Client: What stands out at this site on HypC/HupF, the hydrogenase assembly chaperone from Pseudomonadota?

Consultant: A glutamine on a strand, able to both donate and accept hydrogen bonds, just past a loop carrying an arginine.

Client: Here is the target: MCLAVPMQVLEVNGLIARCSALGELRDLNLVLLMHEDIRPGDHLVAHRGQALRRVSAQEAAESLALFEQMLVAPATALEQP

And the starting nanobody: QVQLVETGGGLVQAGGSLRLSCAASGSTSSINNMGWFRQAPGKEREFVATIFFDDGSTYYADSVKGRFTISRDNGKNMVYLQMHSLKPEDTAIYYCAALLYDTSRGGQWIYYWGQGTQVTVSS

Predicted structure:
Amino acid sequence: MCLAVPMQVLEVNGLIARCSALGELRDLNLVLLMHEDIRPGDHLVAHRGQALRRVSAQEAAESLALFEQMLVAPATALEQP
Amino acid sequence: QVQLVETGGGLVQAGGSLRLSCAASGSTSSINNMGWFRQAPGKEREFVATIFFDDGSTYYADSVKGRFTISRDNGKNMVYLQMHSLKPEDTAIYYCAALLYDTSRGGQWIYYWGQGTQVTVSS
Repeated sequence: MCLAVPMQVLEVNGLIARCSALGELRDLNLVLLMHEDIRPGDHLVAHRGQALRRVSAQEAAESLALFEQMLVAPATALEQP
Repeated sequence: QVQLVETGGGLVQAGGSLRLSCAASGSTSSINNMGWFRQAPGKEREFVATIFFDDGSTYYADSVKGRFTISRDNGKNMVYLQMHSLKPEDTAIYYCAALLYDTSRGGQWIYYWGQGTQVTVSS
């Protein structure tokens, strides 16, 4: 299971969502979520430029917190059972 | 241009199994991923499953996870959807899709769709 950084939707134009993650802007294709009403403020996880699913704000915050913990102490955390 | 042809649809009893196939032809070298979508009467088309050509990773809609498996012939442009434990709510027209990312014009997504194949699950 890969750790994915959630991206927050800033604007939507058709099947393209402009998103923000870790201070950077990226566009995501929304075709896999075409039956959902993706709106600014939603959080998405993606693969190869395509959004895979919408996640709750709580899940996004938890995922980001976990990601940041791995950045701060990556090797030490893996070596401590 | 990519042309997609679905086969394998039909009528099946609830709890049964069915395998859909999709053949891609034409300019297929740039396919990023292929997948399946479905549209039930009176509903919007929805995502079912996709397989990425670069690493073979697969993703599924929650409604089919554990029951459906998407697969690809080893490096070829044939994609399959194996469906098990079928339910009446799986009844829909199933569409194959191919998604390409075209870098030649500043980057854009190109979508190809098949004609669809009917799957009907009777109770």

Consultant: Numbering is sequential along each chain, not by an antibody scheme. All structures are predicted, and each effect comes from comparing modelled interfaces, not from measurement.

Client: What does W109Y do in the nanobody's CDR3?

Consultant: It brings a large predicted loss against the starting design. Tryptophan lies against the target's N29, G49 and Q50. Tyrosine hydrogen-bonds to the target's R48 backbone but gives up Q50, and the binder's L99 loses the target's V31. The new bond apparently cannot replace the broader ring.

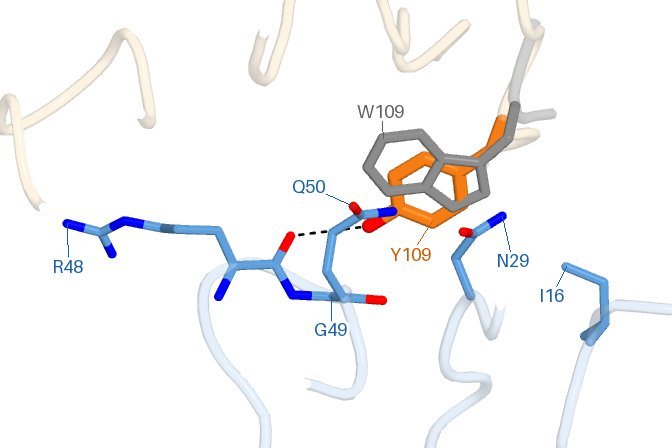
W109Y near the target's N29, R48, G49 and Q50, with the old side chain gray, the new one orange and target residues blue. Only one of the repeated predictions is pictured each time, with dashes for its possible hydrogen bonds; the description keeps to bonds found in a majority of the models.

Client: And N33F, in CDR1?

Consultant: The modelled interface deteriorates sharply. Asparagine hydrogen-bonds to the target's Q50; with phenylalanine, the binder has no reliable placement. A bulky, nonpolar ring probably suits this spot poorly.

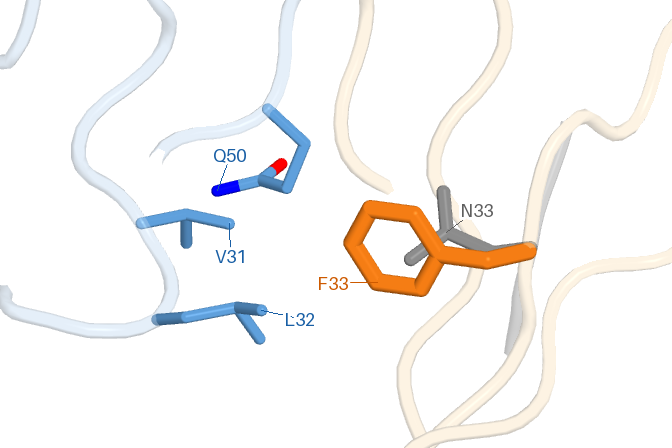
N33F beside the target's V31, L32 and Q50.

Client: What about F52M and Y59R in CDR2, with L99F in CDR3?

Consultant: That is expected to be a much weaker binder. The original residues cover the target's H47, R48, L52 and V31. The variant cannot be positioned with confidence, and no single mutation can be blamed.

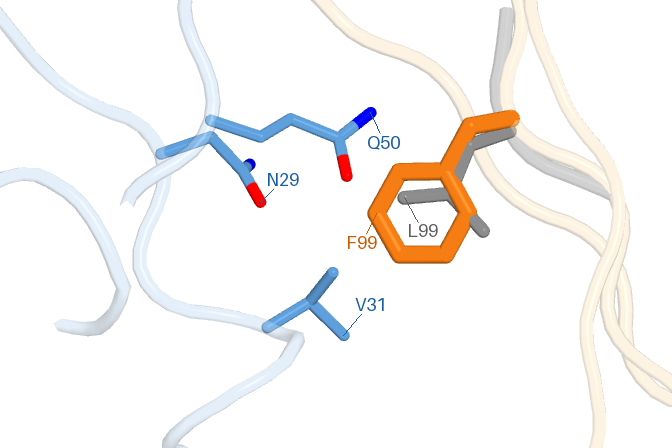
L99F, overlaid on the earlier pose, with the target's N29, V31 and Q50.

Client: Suppose the round changes only F52, to glutamine.

Consultant: F52Q is predicted to be strongly deleterious. Phenylalanine nestles against the target's H47, R48 and L52, and with glutamine the docking becomes uncertain. That patch seems to need a flat, hydrophobic face.

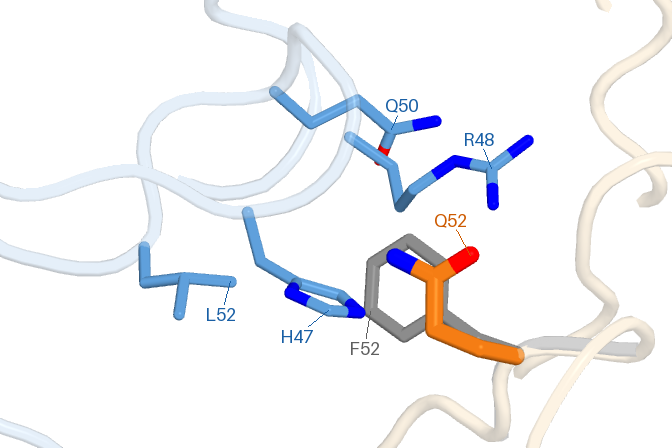
F52Q, overlaid on the earlier pose, among the target's H47, R48, Q50 and L52.

Client: Back in CDR3, how does W109F fare?

Consultant: It gives a predicted loss. Phenylalanine still meets the target's N29, G49 and Q50, but the binder's L99 again loses the target's V31. Both smaller rings share that effect, so tryptophan may also support the surrounding packing.

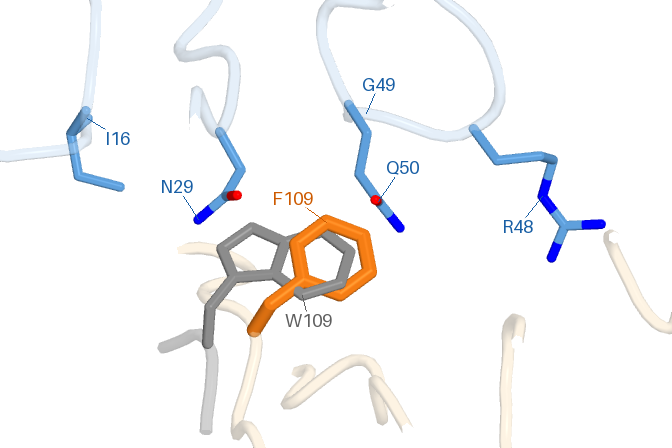
W109F with the target's I16, N29, R48, G49 and Q50.

Client: What happens with F53W, in CDR2?

Consultant: The modelled interface improves, and this becomes the working design. Neither ring makes lasting contact with the target. However, the binder's N32 gains a hydrogen bond to the target's R48 backbone, while its N33 switches from bonding with the target's Q50 to resting against it. The benefit is presumably indirect, perhaps through a shift in CDR1.

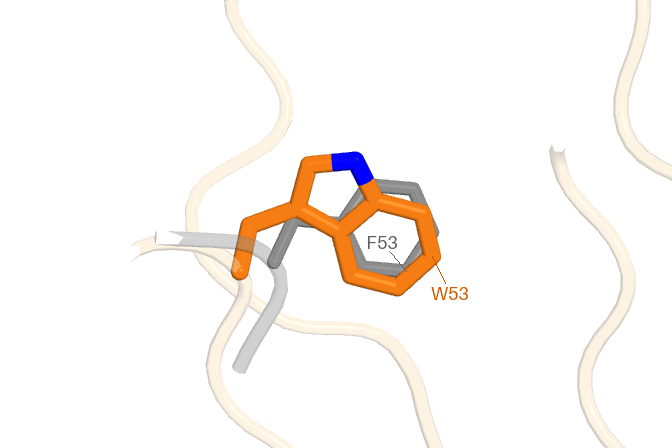
F53W, with no target residue close enough to draw.

Client: On that background, what do N33D, S57N and Y59V do together?

Consultant: They produce a large predicted loss. Aspartate hydrogen-bonds to the target's Q50 and valine still touches its L52, but asparagine only grazes its H47, where serine makes a hydrogen bond. The binder's L99 also moves from the target's V31 to Q50, which the binder's W109 loses. The mutations' individual shares are unresolved.

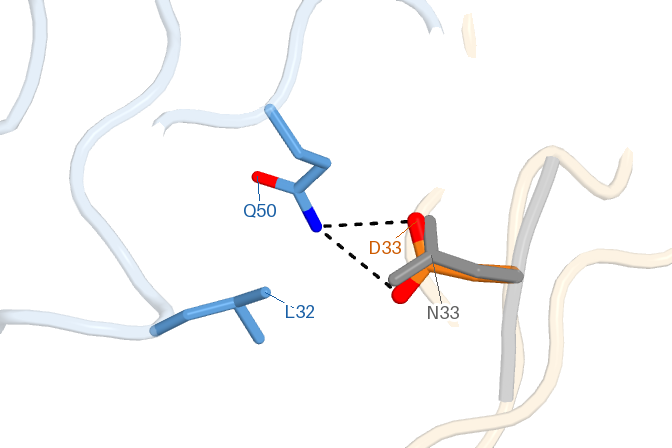
N33D next to the target's L32 and Q50.

Client: And D54N, in CDR2?

Consultant: It is predicted to be neutral and is not carried forward. Aspartate forms a salt bridge with the target's R48; asparagine loses that but still leans on the arginine. The charge pairing seems to add little, as is common where water competes.

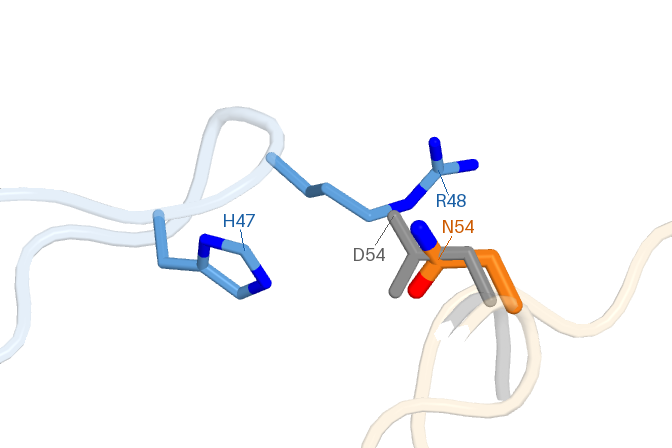
D54N alongside the target's H47 and R48.

Client: How about N32D, in CDR1?

Consultant: We expect a weaker binder from the predictions. The hydrogen bond to the target's R48 backbone gives way to a salt bridge with R48 and a bond to Q50. The binder's N33 also trades packing for a bond to Q50, while its D55 loses one to the target's H47. The backbone bond may matter more than the charge pair: asparagine can donate to a carbonyl, whereas aspartate cannot.

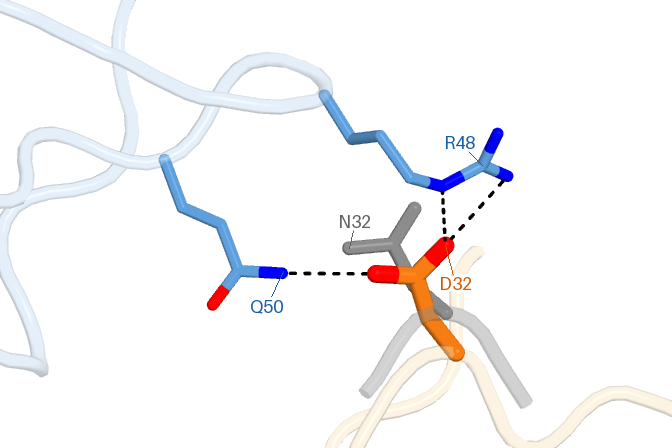
N32D facing the target's R48 and Q50.

Client: What does the round with F52L show?

Consultant: A steep predicted loss. In the working design, phenylalanine contacts the target's H47, R48, Q50 and L52; leucine leaves the complex without a dependable arrangement. Hydrophobicity alone appears insufficient, which points to the ring's shape.

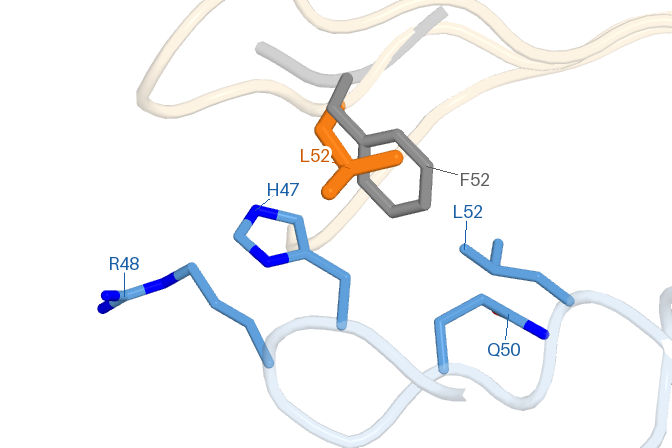
F52L, with the target's H47, R48, Q50 and L52 around it.

Client: And Y59G?

Consultant: It is predicted to be deleterious. Tyrosine covers the target's L52, and glycine has no side chain to do so. It may also loosen the binder's backbone.

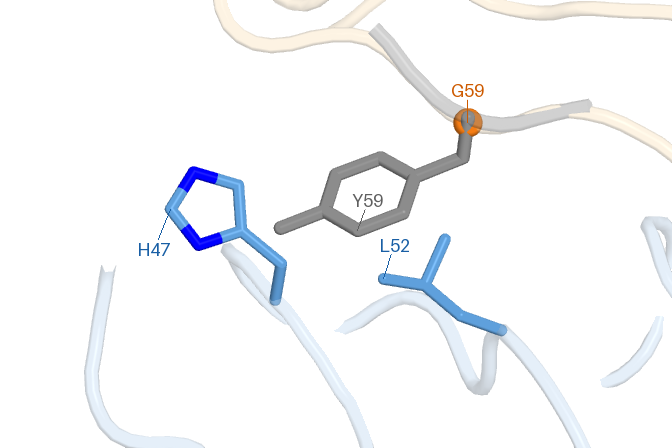
Y59G near the target's H47 and L52.

Client: What if N33S is paired with Y59H?

Consultant: The pair is predicted to be beneficial and joins the working design. Serine hydrogen-bonds to the target's Q50, while histidine keeps the contact with its L52 and adds a bond to that residue's backbone. The binder's N32 and L99 also reach Q50. Both new side chains plausibly fit their polar partners well, but neither is tested alone.

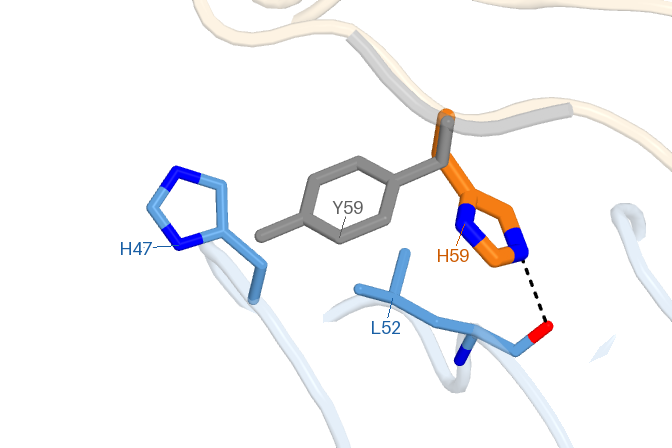
Y59H beside the target's H47 and L52.

Client: How does T28I in CDR1 fare with L100E and T103R in CDR3?

Consultant: There is a predicted gain, so all three are kept. None of the old residues holds the target steadily, nor do the new isoleucine and glutamate. Arginine, though, hydrogen-bonds to the backbone of P81, the target's last residue. The binder's Y101 and W109 now rest on that proline, and its Y111 reaches the target's L15. The wider footprint may explain the gain, but the credit belongs to the set.

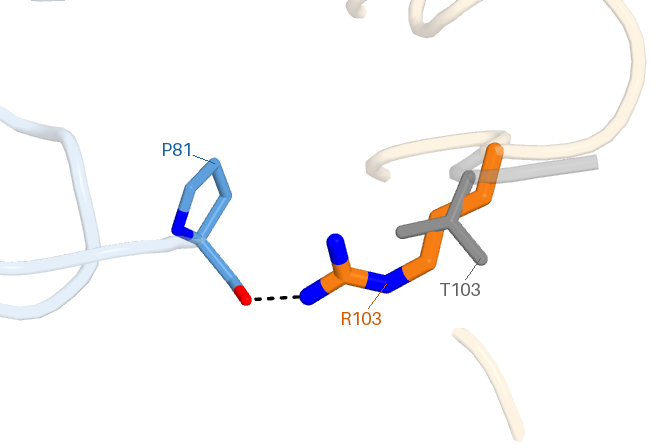
T103R with the target's P81.

Client: What about N32D, H59Y and CDR3's Y111D together?

Consultant: The modelled interface deteriorates badly. D32 merely brushes the target's Q50, losing the bonds to it and to the R48 backbone. Y59 lacks the bond to the target's L52 backbone. D111 abandons the target's L15, V31 and N29, and the contacts with its P81 vanish. New packing by the binder's F37 and W113 does not appear to compensate.

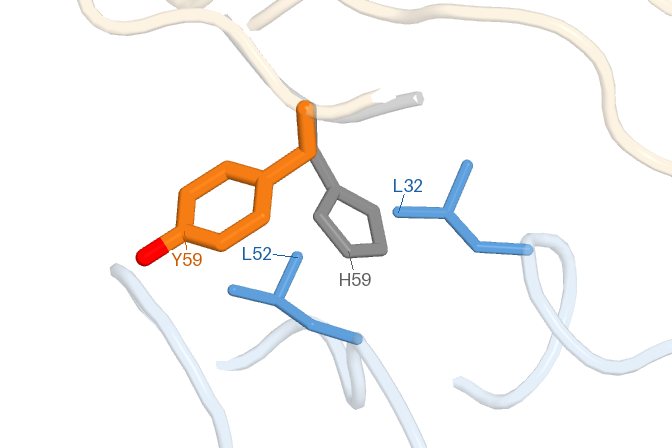
H59Y near the target's L32 and L52.

Client: And F52K with Y111F?

Consultant: This is expected to be a far weaker binder, and its position on the target is unclear. Lysine removes the ring beside the target's H47 and R48, while phenylalanine lacks tyrosine's hydroxyl, a likely partner for the target's N29. Earlier results make F52K suspect, but Y111F cannot be judged separately.

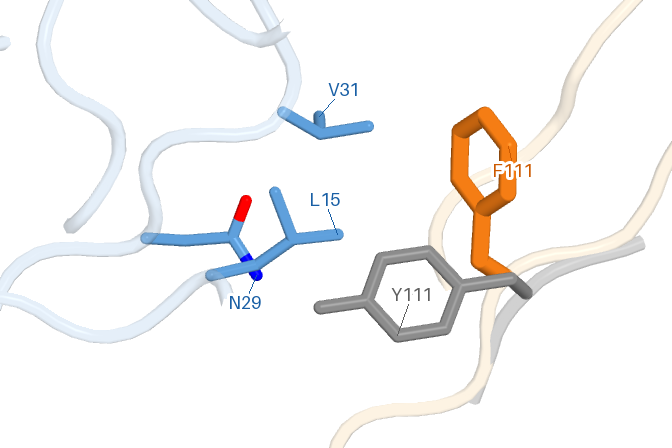
Y111F, overlaid on the earlier pose, with the target's L15, N29 and V31.

Client: What comes of S33D with Y101A?

Consultant: A predicted loss. Aspartate keeps the bond to the target's Q50, but alanine gives up its P81. The binder's N32, T50 and S57 lose the target's Q50, L32 and H47 respectively, although its F37 picks up L32 and its Y111 bonds to Q50. Either mutation could be responsible.

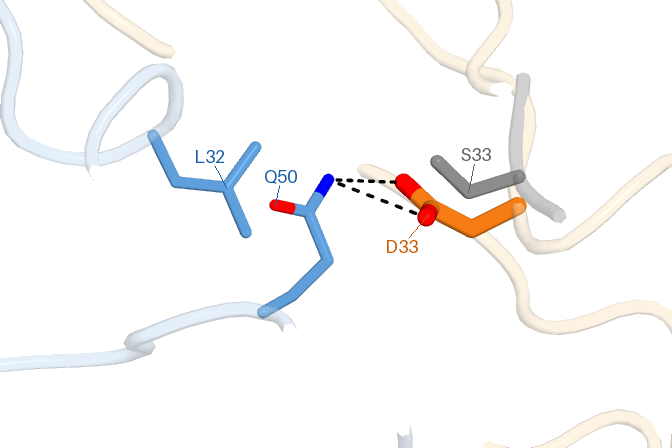
S33D beside the target's L32 and Q50.

Client: And S33Y, Y101F and Y111R in one round?

Consultant: They are predicted to be highly deleterious. The original residues engage the target's Q50, P81, L15, V31 and N29; the variant yields no trustworthy complex. A ring at binder position 33 echoes N33F, though arginine beside the target's hydrophobic L15 and V31 could also hurt.

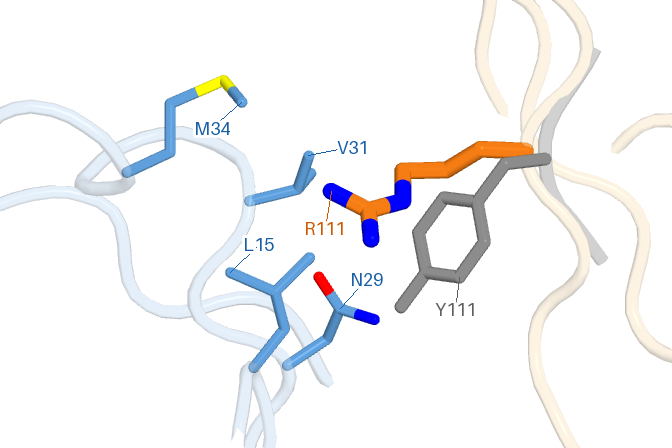
Y111R, overlaid on the earlier pose, with the target's L15, N29, V31 and M34.

Client: Which design comes out best overall?

Consultant: The one carrying T28I, N33S, F53W, Y59H, L100E and T103R. It is predicted to bind much more strongly than the start, with a confidently modelled interface.

Its sequence is: QVQLVETGGGLVQAGGSLRLSCAASGSISSINSMGWFRQAPGKEREFVATIFWDDGSTHYADSVKGRFTISRDNGKNMVYLQMHSLKPEDTAIYYCAALEYDRSRGGQWIYYWGQGTQVTVSS

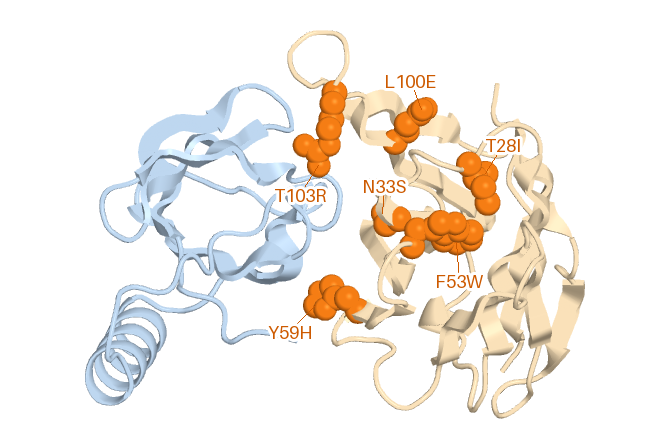
The final complex, with the target pale blue, the binder pale orange and side chains that differ from the start as orange spheres.

Client: So what does this target want from a binder?

Consultant: The predictions favor phenylalanine at binder position 52, against the target's H47, R48, Q50 and L52, and tryptophan at 109, over its N29, G49 and Q50. They favor small, neutral hydrogen-bonding residues, N32 and S33, facing the target's Q50, and H59 against its L52. Tryptophan at binder position 53 seems to help indirectly.

With less certainty, they support the binder's Y111 beside the target's L15, N29 and V31, and its Y101 and R103 at the target's P81. The framework's F37 and F47 cover the target's hydrophobic V31, L32 and M34, but are never varied.

In the binder, the predictions argue against losing the ring at 52, shrinking it at 109, putting one at 33, or stripping the side chain from 59. They also discourage aspartate at 32: a salt bridge to the target's R48 seems to offer less than close packing and backbone hydrogen bonds.